The target was a DUF3126 domain-containing protein from Alphaproteobacteria. Its binding site combined strands, loops and a short helical stretch, mixing hydrophobic side chains with many acidic ones. The binder was a nanobody, numbered here sequentially along its chain, as is the target. Every structure and outcome below was computed, and none rests on a binding measurement.

Target sequence: MKMDRITLKKIEVFFRNKFKNKNIKLEGRANKDDSAEVLINDEFIGVIFEDNEDGETCYQFNMTILKEDFEE

Starting nanobody: QVQLQESGGGLVQPGGSLRLSCSASGSDVRIRIMGWYRQALGKQRELVANIASGGLTKYIDSVKGRFTISRDNAKNMVYLQMNSLKPEDTAVYFCNAKIVDYDGPPKTVDYWGQGTQVTVSS

Backbone model:
């Protein structure tokens, strides 16, 4: 399972159009070529990864929210 | 994997100040929460302060107004400015880093430093 630079750029464009936000960026992970980080204004918000489990390829986005992100 | 190195501990008189620093290295993912915990002799480790990558901070009541936590996300550094120190602040201070591991179902992992001694004594 592998996400190349062309695929990352296409997904980045999808996100930017979907959310109307040009500050969304995907960054590949050097040690994990099946996933990429998603950032807004250089702030990490989640991980996207390639899912091939059913013989079809799709891309899953996960945003994990911790209590420390919103509780004082 | 993630290694944490504290510095800045020492012996100080009551009313004095110290600044603790902690550097994190070896993380393949962004560090979500950085913080400081302390453990006095014969007591359980307790939270002092933490700071999320977005900047939100939390302090225990006994240090509010005296201690300030801050972080530099680009350098993976966290700092604890400790002012108006009291003998009750004497403890080993531990740096903590929390990440989310995305290999399989997402889960949190905590990493700890070796600790730095802070002693407040006349």
């Amino acid at each position: 399972m592998k996400m190349d630079r062309i695929t990352l750029k296409k997904i980045e464009v999808f996100f930017r159009n979907k959310f109307k936000n040009k500050n969304i960026k995907l960054e590949g992970r050097a040690n994990k070529d099946d996933s990429a980080e998603v950032l807004i204004n250089d702030e990490f918000i989640g991980v996207i990864f390639e899912d091939n489990e059913d013989g079809e390829t799709c891309y899953q986005f996960n945003m994990t929210i911790l209590k420390e992100d919103f509780e004082e | 994997q993630v290694q944490l190195q504290e510095s800045g501990g020492g012996l100080v008189q009551p009313g004095g100040s110290l600044r603790l620093s902690c550097s994190a290295s070896g993380s393949d993912v962004r560090i979500r929460i950085m913080g400081w915990y302390r453990q006095a002799l014969g007591k359980q480790r307790e939270l002092v302060a933490n700071i999320a990558s977005g900047g939100l901070t939390k302090y225990i009541d006994s240090v509010k107004g005296r201690f300030t936590i801050s972080r530099d996300n680009a350098k993976n550094m966290v700092y604890l400015q400790m002012n108006s120190l009291k003998p009750e602040d004497t403890a080993v201070y531990f740096c903590n880093a929390k990440i989310v591991d995305y290999d399989g179902p997402p889960k949190t992992v905590d990493y700890w430093g070796q600790g730095t001694q802070v002693t407040v004594s006349s």

At the start, the binder's CDR1 loop lay against target Glu37, Phe44 and Leu66, CDR2 reached Phe70 and Glu72, and CDR3 ran from Lys32 across the strands to Leu66. Each variant was built from and compared with the template, the best design up to that point.

## Variant 1: R30H

R30H in CDR1 gave a better predicted binder and became the template. Arginine had formed salt bridges with target Glu27 and Glu37 and packed on Phe44. Histidine kept the packing and hydrogen-bonded to Glu37. A compact polar ring may suit this spot better than a long, flexible charged chain.

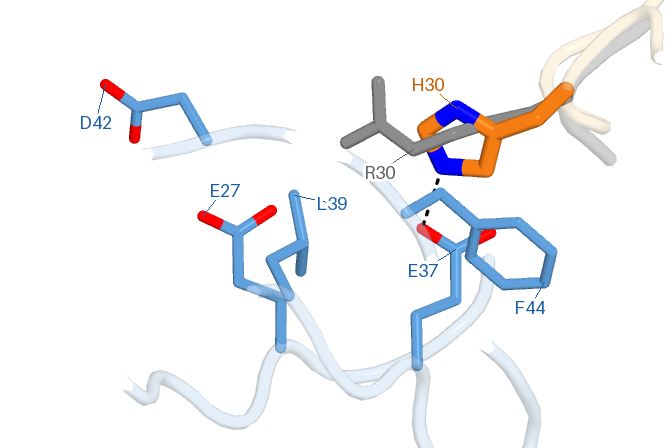
R30H near target Glu27, Glu37 and Phe44, with the old side chain gray, the new one orange and target residues blue. Each close-up shows one of several predicted models, with close polar atoms joined by dashes; the text goes by what most predictions agree on, which may be fewer bonds.

## Variant 2: D28N/D103R

D28N/D103R was an equally good predicted binder, so the template stayed. In CDR3, Arg103 lost the aspartate's salt bridge to target Lys32, while Asn28 in CDR1 packed against that lysine, perhaps compensating. Binder His30 now hydrogen-bonded to target Glu37 through a backbone interaction.

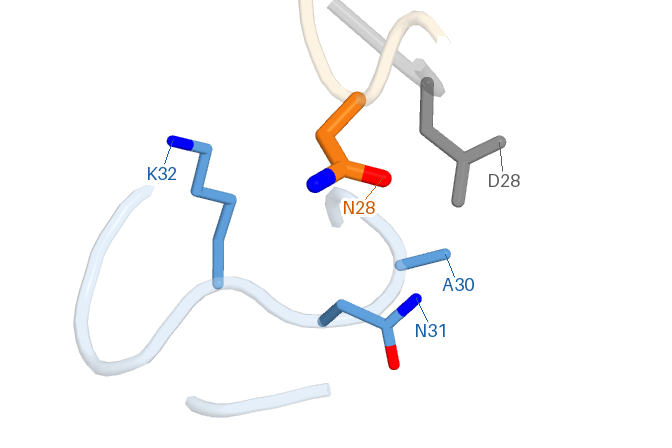
D28N near target Asn31 and Lys32, with the old binder laid onto the new pose.

## Variant 3: R32Q/L56V

R32Q/L56V made a better predicted binder and was carried forward. Gln32 in CDR1 replaced a salt bridge to target Asp69 with a hydrogen bond and packing, still contacting Leu66 and the Thr64 backbone. Val56 in CDR2 stayed on target Phe70 and Glu72, exchanging Glu71 for Asp69. Binder Tyr102 also gained a hydrogen bond to the target's Thr64 backbone. Neither substitution could be credited alone.

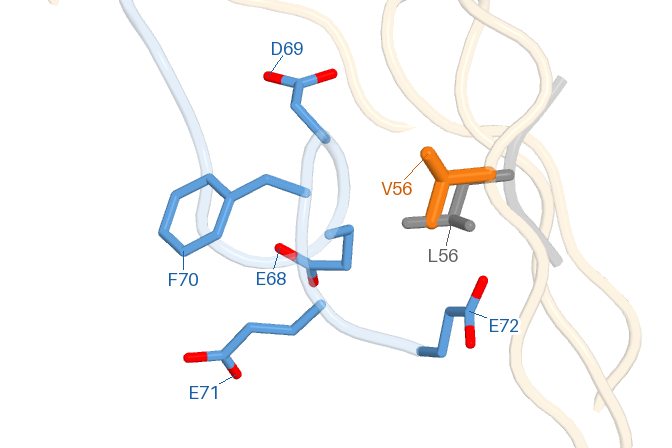
L56V beside target Asp69, Phe70, Glu71 and Glu72.

## Variant 4: N50G/V56L/T57P/Y102W

N50G/V56L/T57P/Y102W was a far poorer predicted binder, with no reliable bound structure. In the template's CDR2, Asn50 and Thr57 had only grazed the target, while Val56 rested on its Phe70. Tyr102 in CDR3 had packed across target Phe44, Val47 and Phe49 and hydrogen-bonded to Thr64. Tryptophan may not have fitted there, though glycine and proline could also have disturbed CDR2.

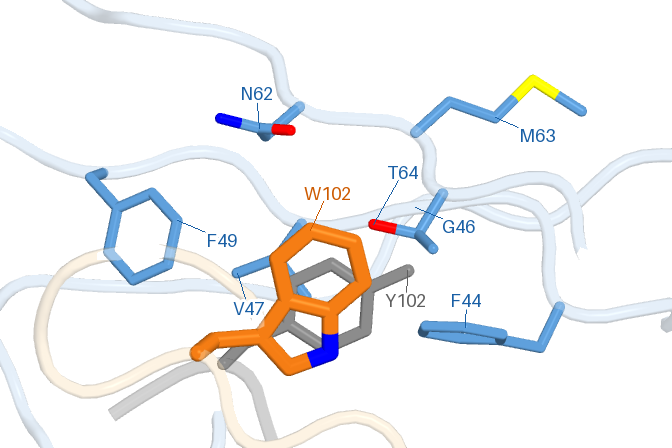
Y102W among target Phe44, Val47, Phe49 and Thr64.

## Variant 5: I33F/T57R/V100P/D103S

I33F/T57R/V100P/D103S also produced a much poorer predicted binder, and could not be placed confidently. Binder Ile33 had packed on target Leu66 and Glu68, Val100 on Thr64, and Asp103 had paired with Arg29 and Lys32; Thr57 was peripheral. Added bulk, a constrained CDR3 backbone and lost charge were all possible causes.

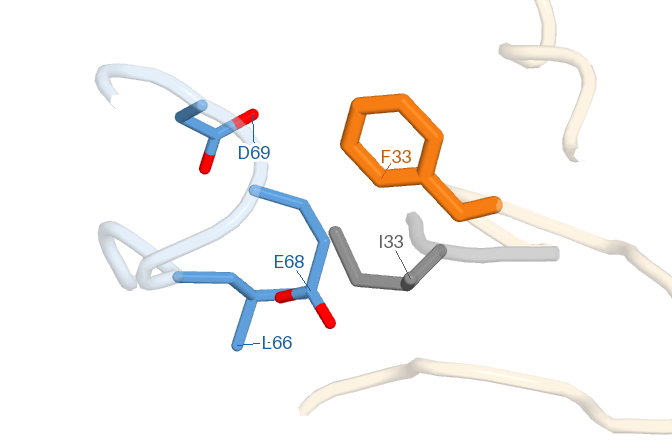
I33F near target Leu66, Glu68 and Asp69.

## Variant 6: D103S/P106A

With D103S/P106A in CDR3, the nanobody was a poorer predicted binder. Serine could not keep the salt bridges to target Arg29 and Lys32, and alanine lost proline's packing on Asn62. Binder Tyr102 also lost a hydrogen bond to target Thr64, suggesting that the smaller side chains supported the loop less well.

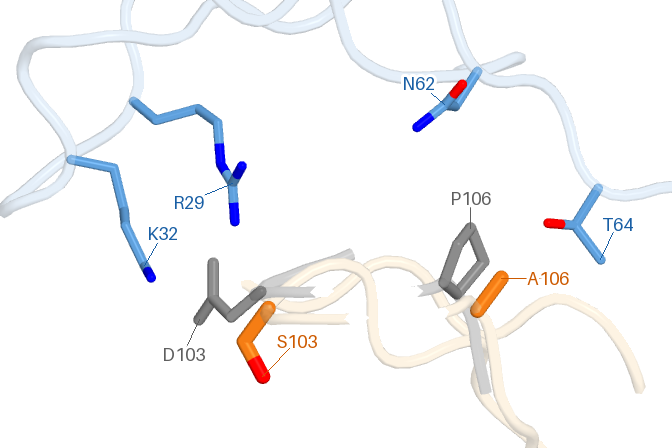
D103S and P106A with target Arg29, Lys32, Asn62 and Thr64.

## Variant 7: S53F/V56L/P106I/T108K

S53F/V56L/P106I/T108K yielded a better predicted binder and became the template. In CDR2, Phe53 packed on target Glu43, which serine had merely brushed, and the restored Leu56 covered Phe70, Glu71 and Glu72. In CDR3, Ile106 and Lys108 kept their predecessors' contacts with target Asn62 and Leu66, respectively. Fuller packing and a positive charge near an acidic surface may have helped, but their shares could not be separated.

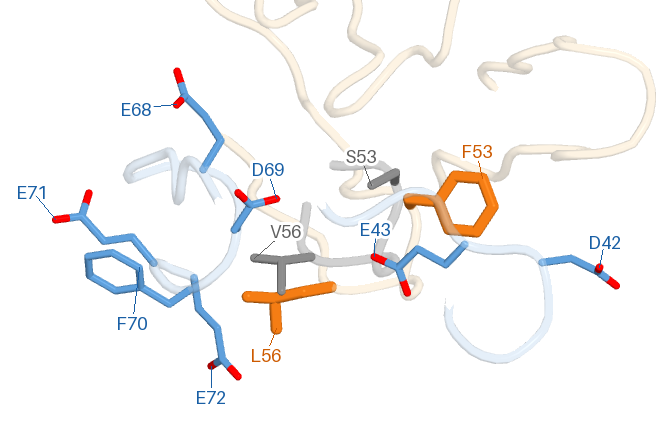
V56L and S53F with target Glu43, Phe70, Glu71 and Glu72.

## Variant 8: F53V/D103Q

F53V/D103Q was a poorer predicted binder. Val53 still packed on target Glu43, but neutral Gln103 lost the salt bridges to Arg29 and Lys32. Binder Tyr102 also slipped off target Gly46. Either the smaller side chain or the missing charge could have mattered.

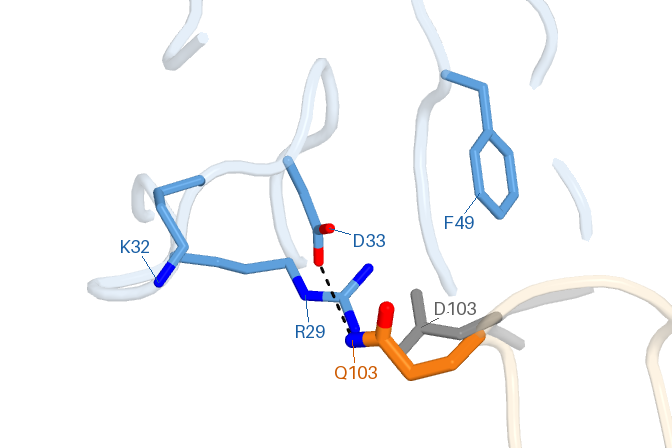
D103Q near target Arg29 and Lys32.

## Variant 9: H30R

The reversion H30R made a far poorer predicted binder. Arginine regained its salt bridges to target Glu27 and Glu37 and stayed on Phe44, but lost histidine's hydrogen bond and packing with Glu37. The contacts did not explain so large a drop, although its direction agreed with variant 1: opposite charges did not guarantee a better fit.

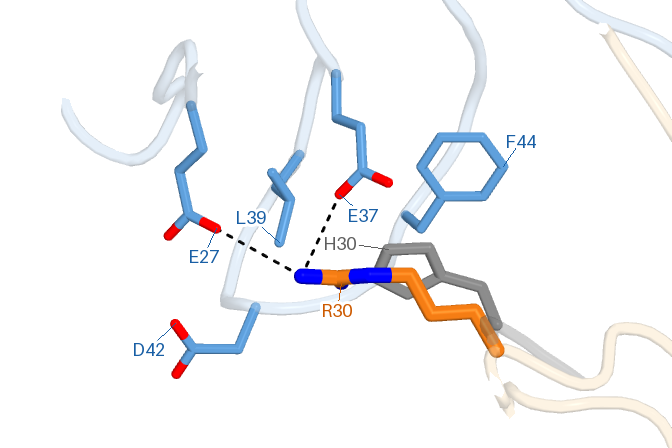
H30R beside target Glu27, Glu37 and Phe44.

## Variant 10: N50R/T57D/K98N/D103L

N50R/T57D/K98N/D103L was a much poorer predicted binder, for which no dependable pose emerged. Binder Asn50 and Lys98 had both packed on target Glu68, Thr57 had grazed Glu72, and Asp103 had paired with Arg29 and Lys32. Removing complementary charges and placing aspartate near a glutamate may both have hurt.

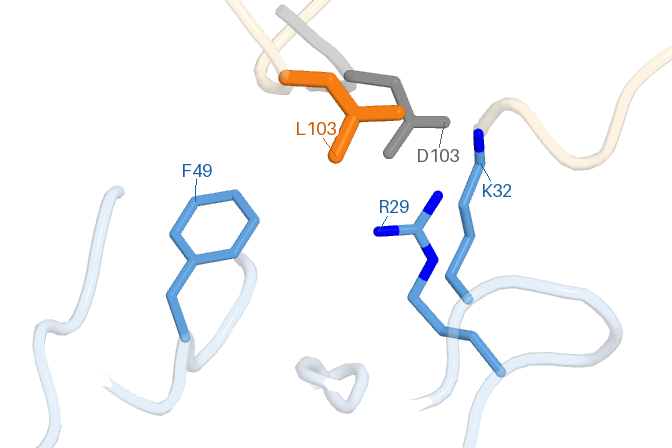
D103L near target Arg29, Lys32 and Phe49.

## Variant 11: G54N

G54N in CDR2 was neither a better nor a poorer predicted binder, and was not kept. Glycine had made no persistent contact, and asparagine only skimmed target Glu43 and Asp69. The position apparently had room for a small polar group but gained nothing from it.

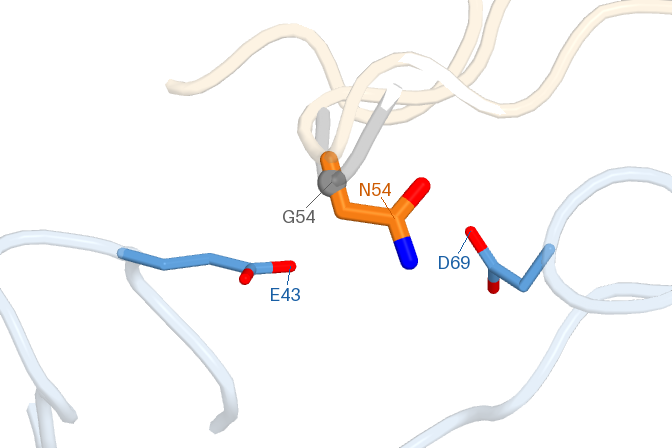
G54N near target Glu43 and Asp69.

## Variant 12: G54P

G54P gave a poorer predicted binder. Neither residue made steady contact with the target, so the effect was probably indirect. Proline restricts the backbone far more than glycine or asparagine and may have reshaped CDR2. Elsewhere, binder Tyr102 lost its packing on target Gly46.

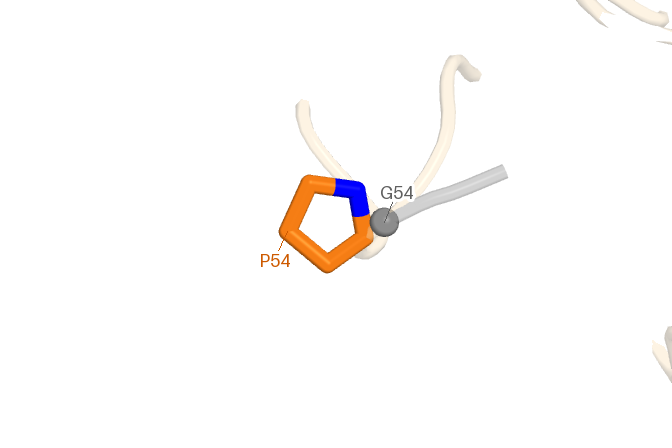
G54P, with no target residue close enough to be drawn.

## Variant 13: H30F/A52K/G54D/Y102W

H30F/A52K/G54D/Y102W was a far poorer predicted binder, and its placement was uncertain. Phe30 could not reproduce histidine's side-chain hydrogen bond to target Glu37, and Trp102 replaced the tyrosine spanning the strands. Binder positions 52 and 54, previously making little or no contact, both became charged. Tryptophan again accompanied a large loss, but was never tested alone.

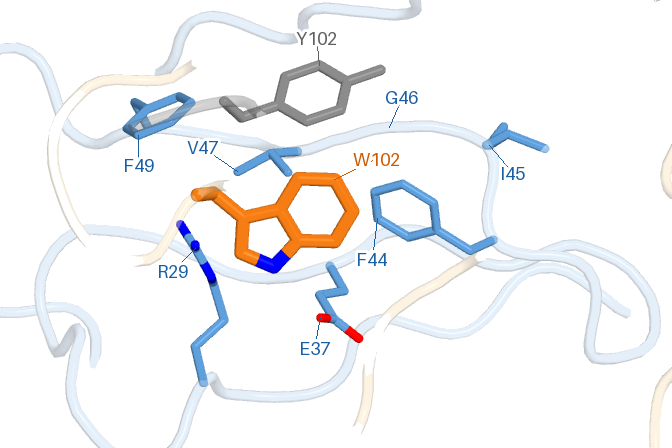
Y102W near target Phe44, Val47 and Phe49, with the variant laid onto the earlier design's pose.

## Variant 14: V100T

V100T in CDR3 resulted in a poorer predicted binder. Threonine kept valine's contact with target Thr64 but lost Leu66, and binder Tyr102 lost target Gly46. The two side chains are similar in shape, so replacing a methyl with a hydroxyl probably mattered because this spot favored a nonpolar surface.

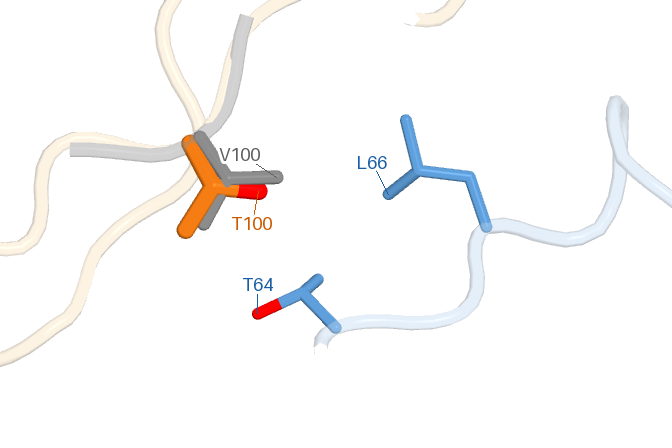
V100T beside target Thr64 and Leu66.

## Variant 15: Y102T/I106L

Y102T/I106L was a much poorer predicted binder. Leu106 packed on target Asn62 as isoleucine had. Thr102 kept target Phe44 and Val47 and hydrogen-bonded to Arg29, but lost Gly46, Phe49, Asn62 and the hydrogen bonds to Thr64. The shorter reach at binder position 102 was the likelier cause.

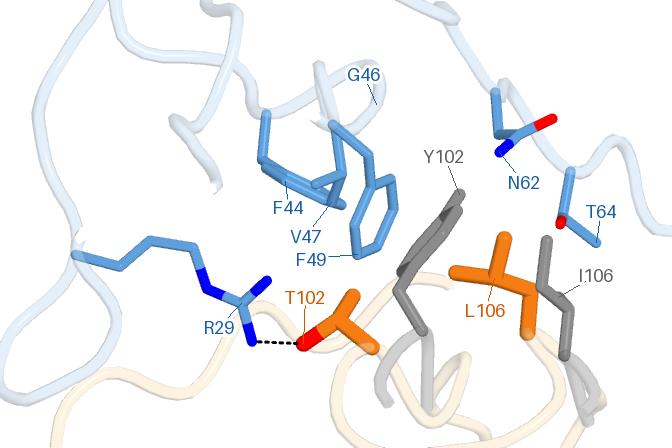
Y102T and I106L with target Arg29, Phe44, Val47, Asn62 and Thr64.

## Variant 16: I106Y

I106Y made the nanobody a poorer predicted binder. Isoleucine had packed on target Asn62, whereas tyrosine found no steady partner, and binder Tyr102 lost a hydrogen bond to target Thr64. The larger ring may have been unable to occupy the same space.

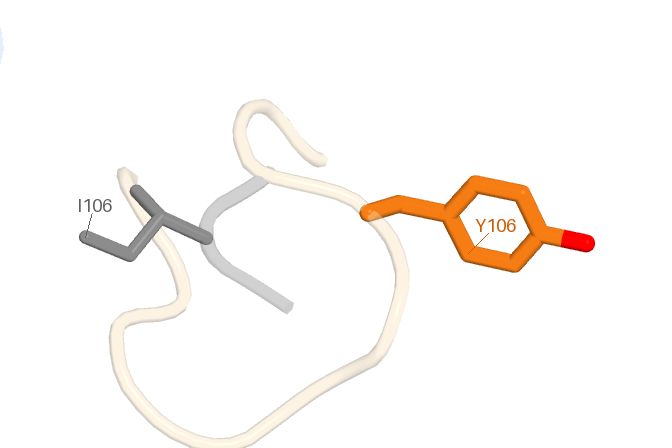
I106Y, with the old binder laid onto the new pose and no target residue near enough to be drawn.

## Variant 17: Y102I

Y102I alone gave a far poorer predicted binder. Of tyrosine's broad packing and hydrogen bonding, only contact with target Val47 survived, and binder Val100 left target Leu66. Binder Asp28 and Val29 gained contacts with target Arg29, without making up the loss. Hydrophobicity evidently could not replace the ring's reach and its hydroxyl.

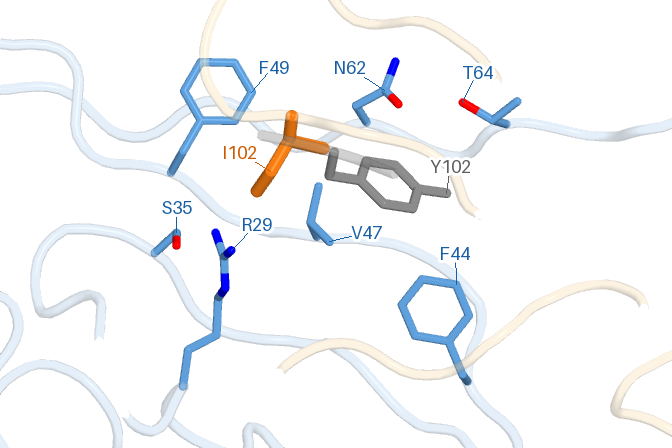
Y102I among target Phe44, Val47, Phe49 and Thr64.

## Variant 18: L56I/Y102V

L56I/Y102V was likewise a far poorer predicted binder. Ile56 kept target Phe70 and Glu72 but lost Glu71. Val102 retained only target Val47, and binder Val100 again left target Leu66. The resemblance to Y102I pointed to the missing tyrosine as the main cause.

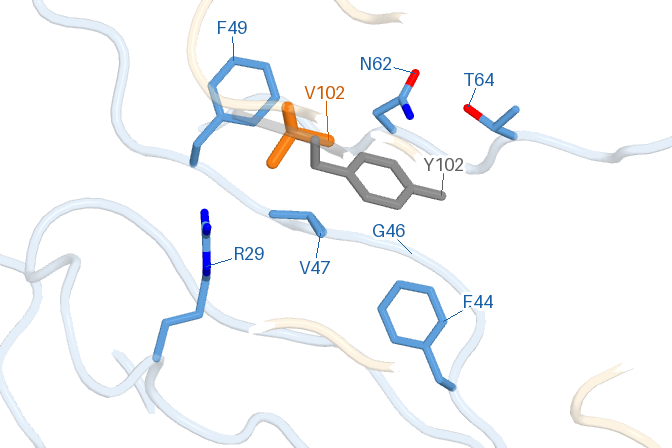
Y102V near target Phe44, Val47, Phe49 and Thr64.

## Variant 19: F53L/D103P

F53L/D103P produced a much poorer predicted binder. Leu53 kept target Glu43 and added Phe44. Pro103 gave up the salt bridges to target Arg29 and Lys32 and packed on Phe49, while binder Tyr102 lost target Phe49 and Gly46. Proline may have displaced its neighbor, though it was not tested separately.

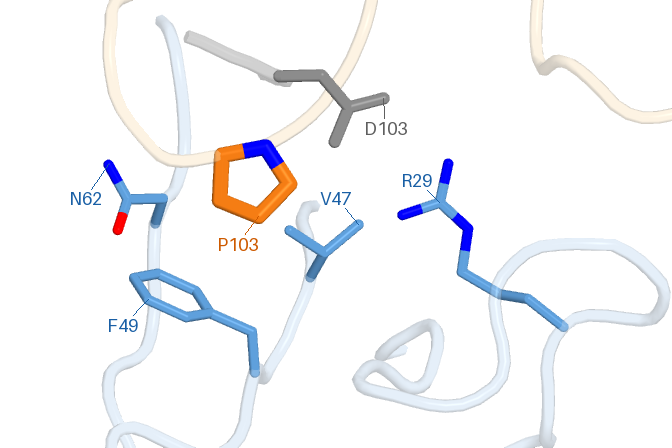
D103P near target Arg29 and Phe49, with the old binder laid onto the new pose.

## The final design and the target's preferences

The best design was variant 7, which differed from the start by R30H/R32Q/S53F/P106I/T108K. It was a far better predicted binder than the starting nanobody, although confidence in its modelled interface was only moderate.

Final nanobody: QVQLQESGGGLVQPGGSLRLSCSASGSDVHIQIMGWYRQALGKQRELVANIAFGGLTKYIDSVKGRFTISRDNAKNMVYLQMNSLKPEDTAVYFCNAKIVDYDGPIKKVDYWGQGTQVTVSS

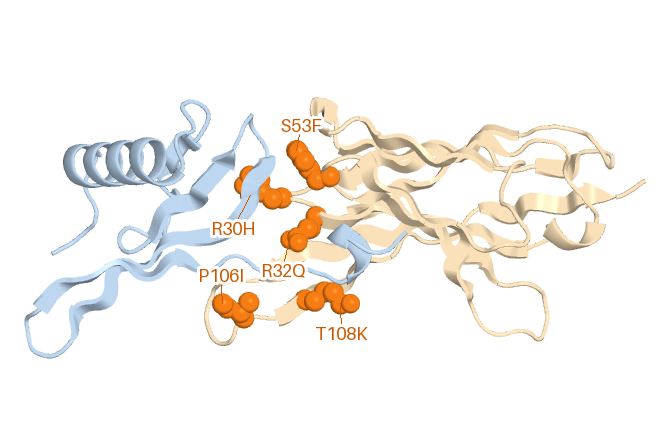
The final complex, with the target pale blue, the binder pale orange and side chains that differ from the start as orange spheres.

The predictions favored tyrosine at binder position 102, lying across target Phe44, Gly46, Val47, Phe49 and Asn62 and hydrogen-bonding to Thr64. Single substitutions also supported histidine over arginine at 30, against target Glu37 and Phe44; nonpolar valine at 100, against Thr64 and Leu66; and isoleucine over tyrosine at 106, against Asn62.

Binder Gln32, Phe53 and Lys108 had support only in combination, meeting target Asp69, Glu43 and Leu66, respectively. Leucine or valine at binder position 56 suited target Phe70. Binder Asp103 complemented target Arg29 and Lys32, and most variants replacing it fared worse, but it was never changed alone and variant 2 tolerated its loss.

Above all, the predictions argued against smaller side chains at binder position 102, and also against arginine at 30, a hydroxyl at 100, a bulky ring at 106 and proline at 54. Despite its many acidic residues, this target appeared to favor close packing and well-placed hydrogen bonds over simply adding salt bridges.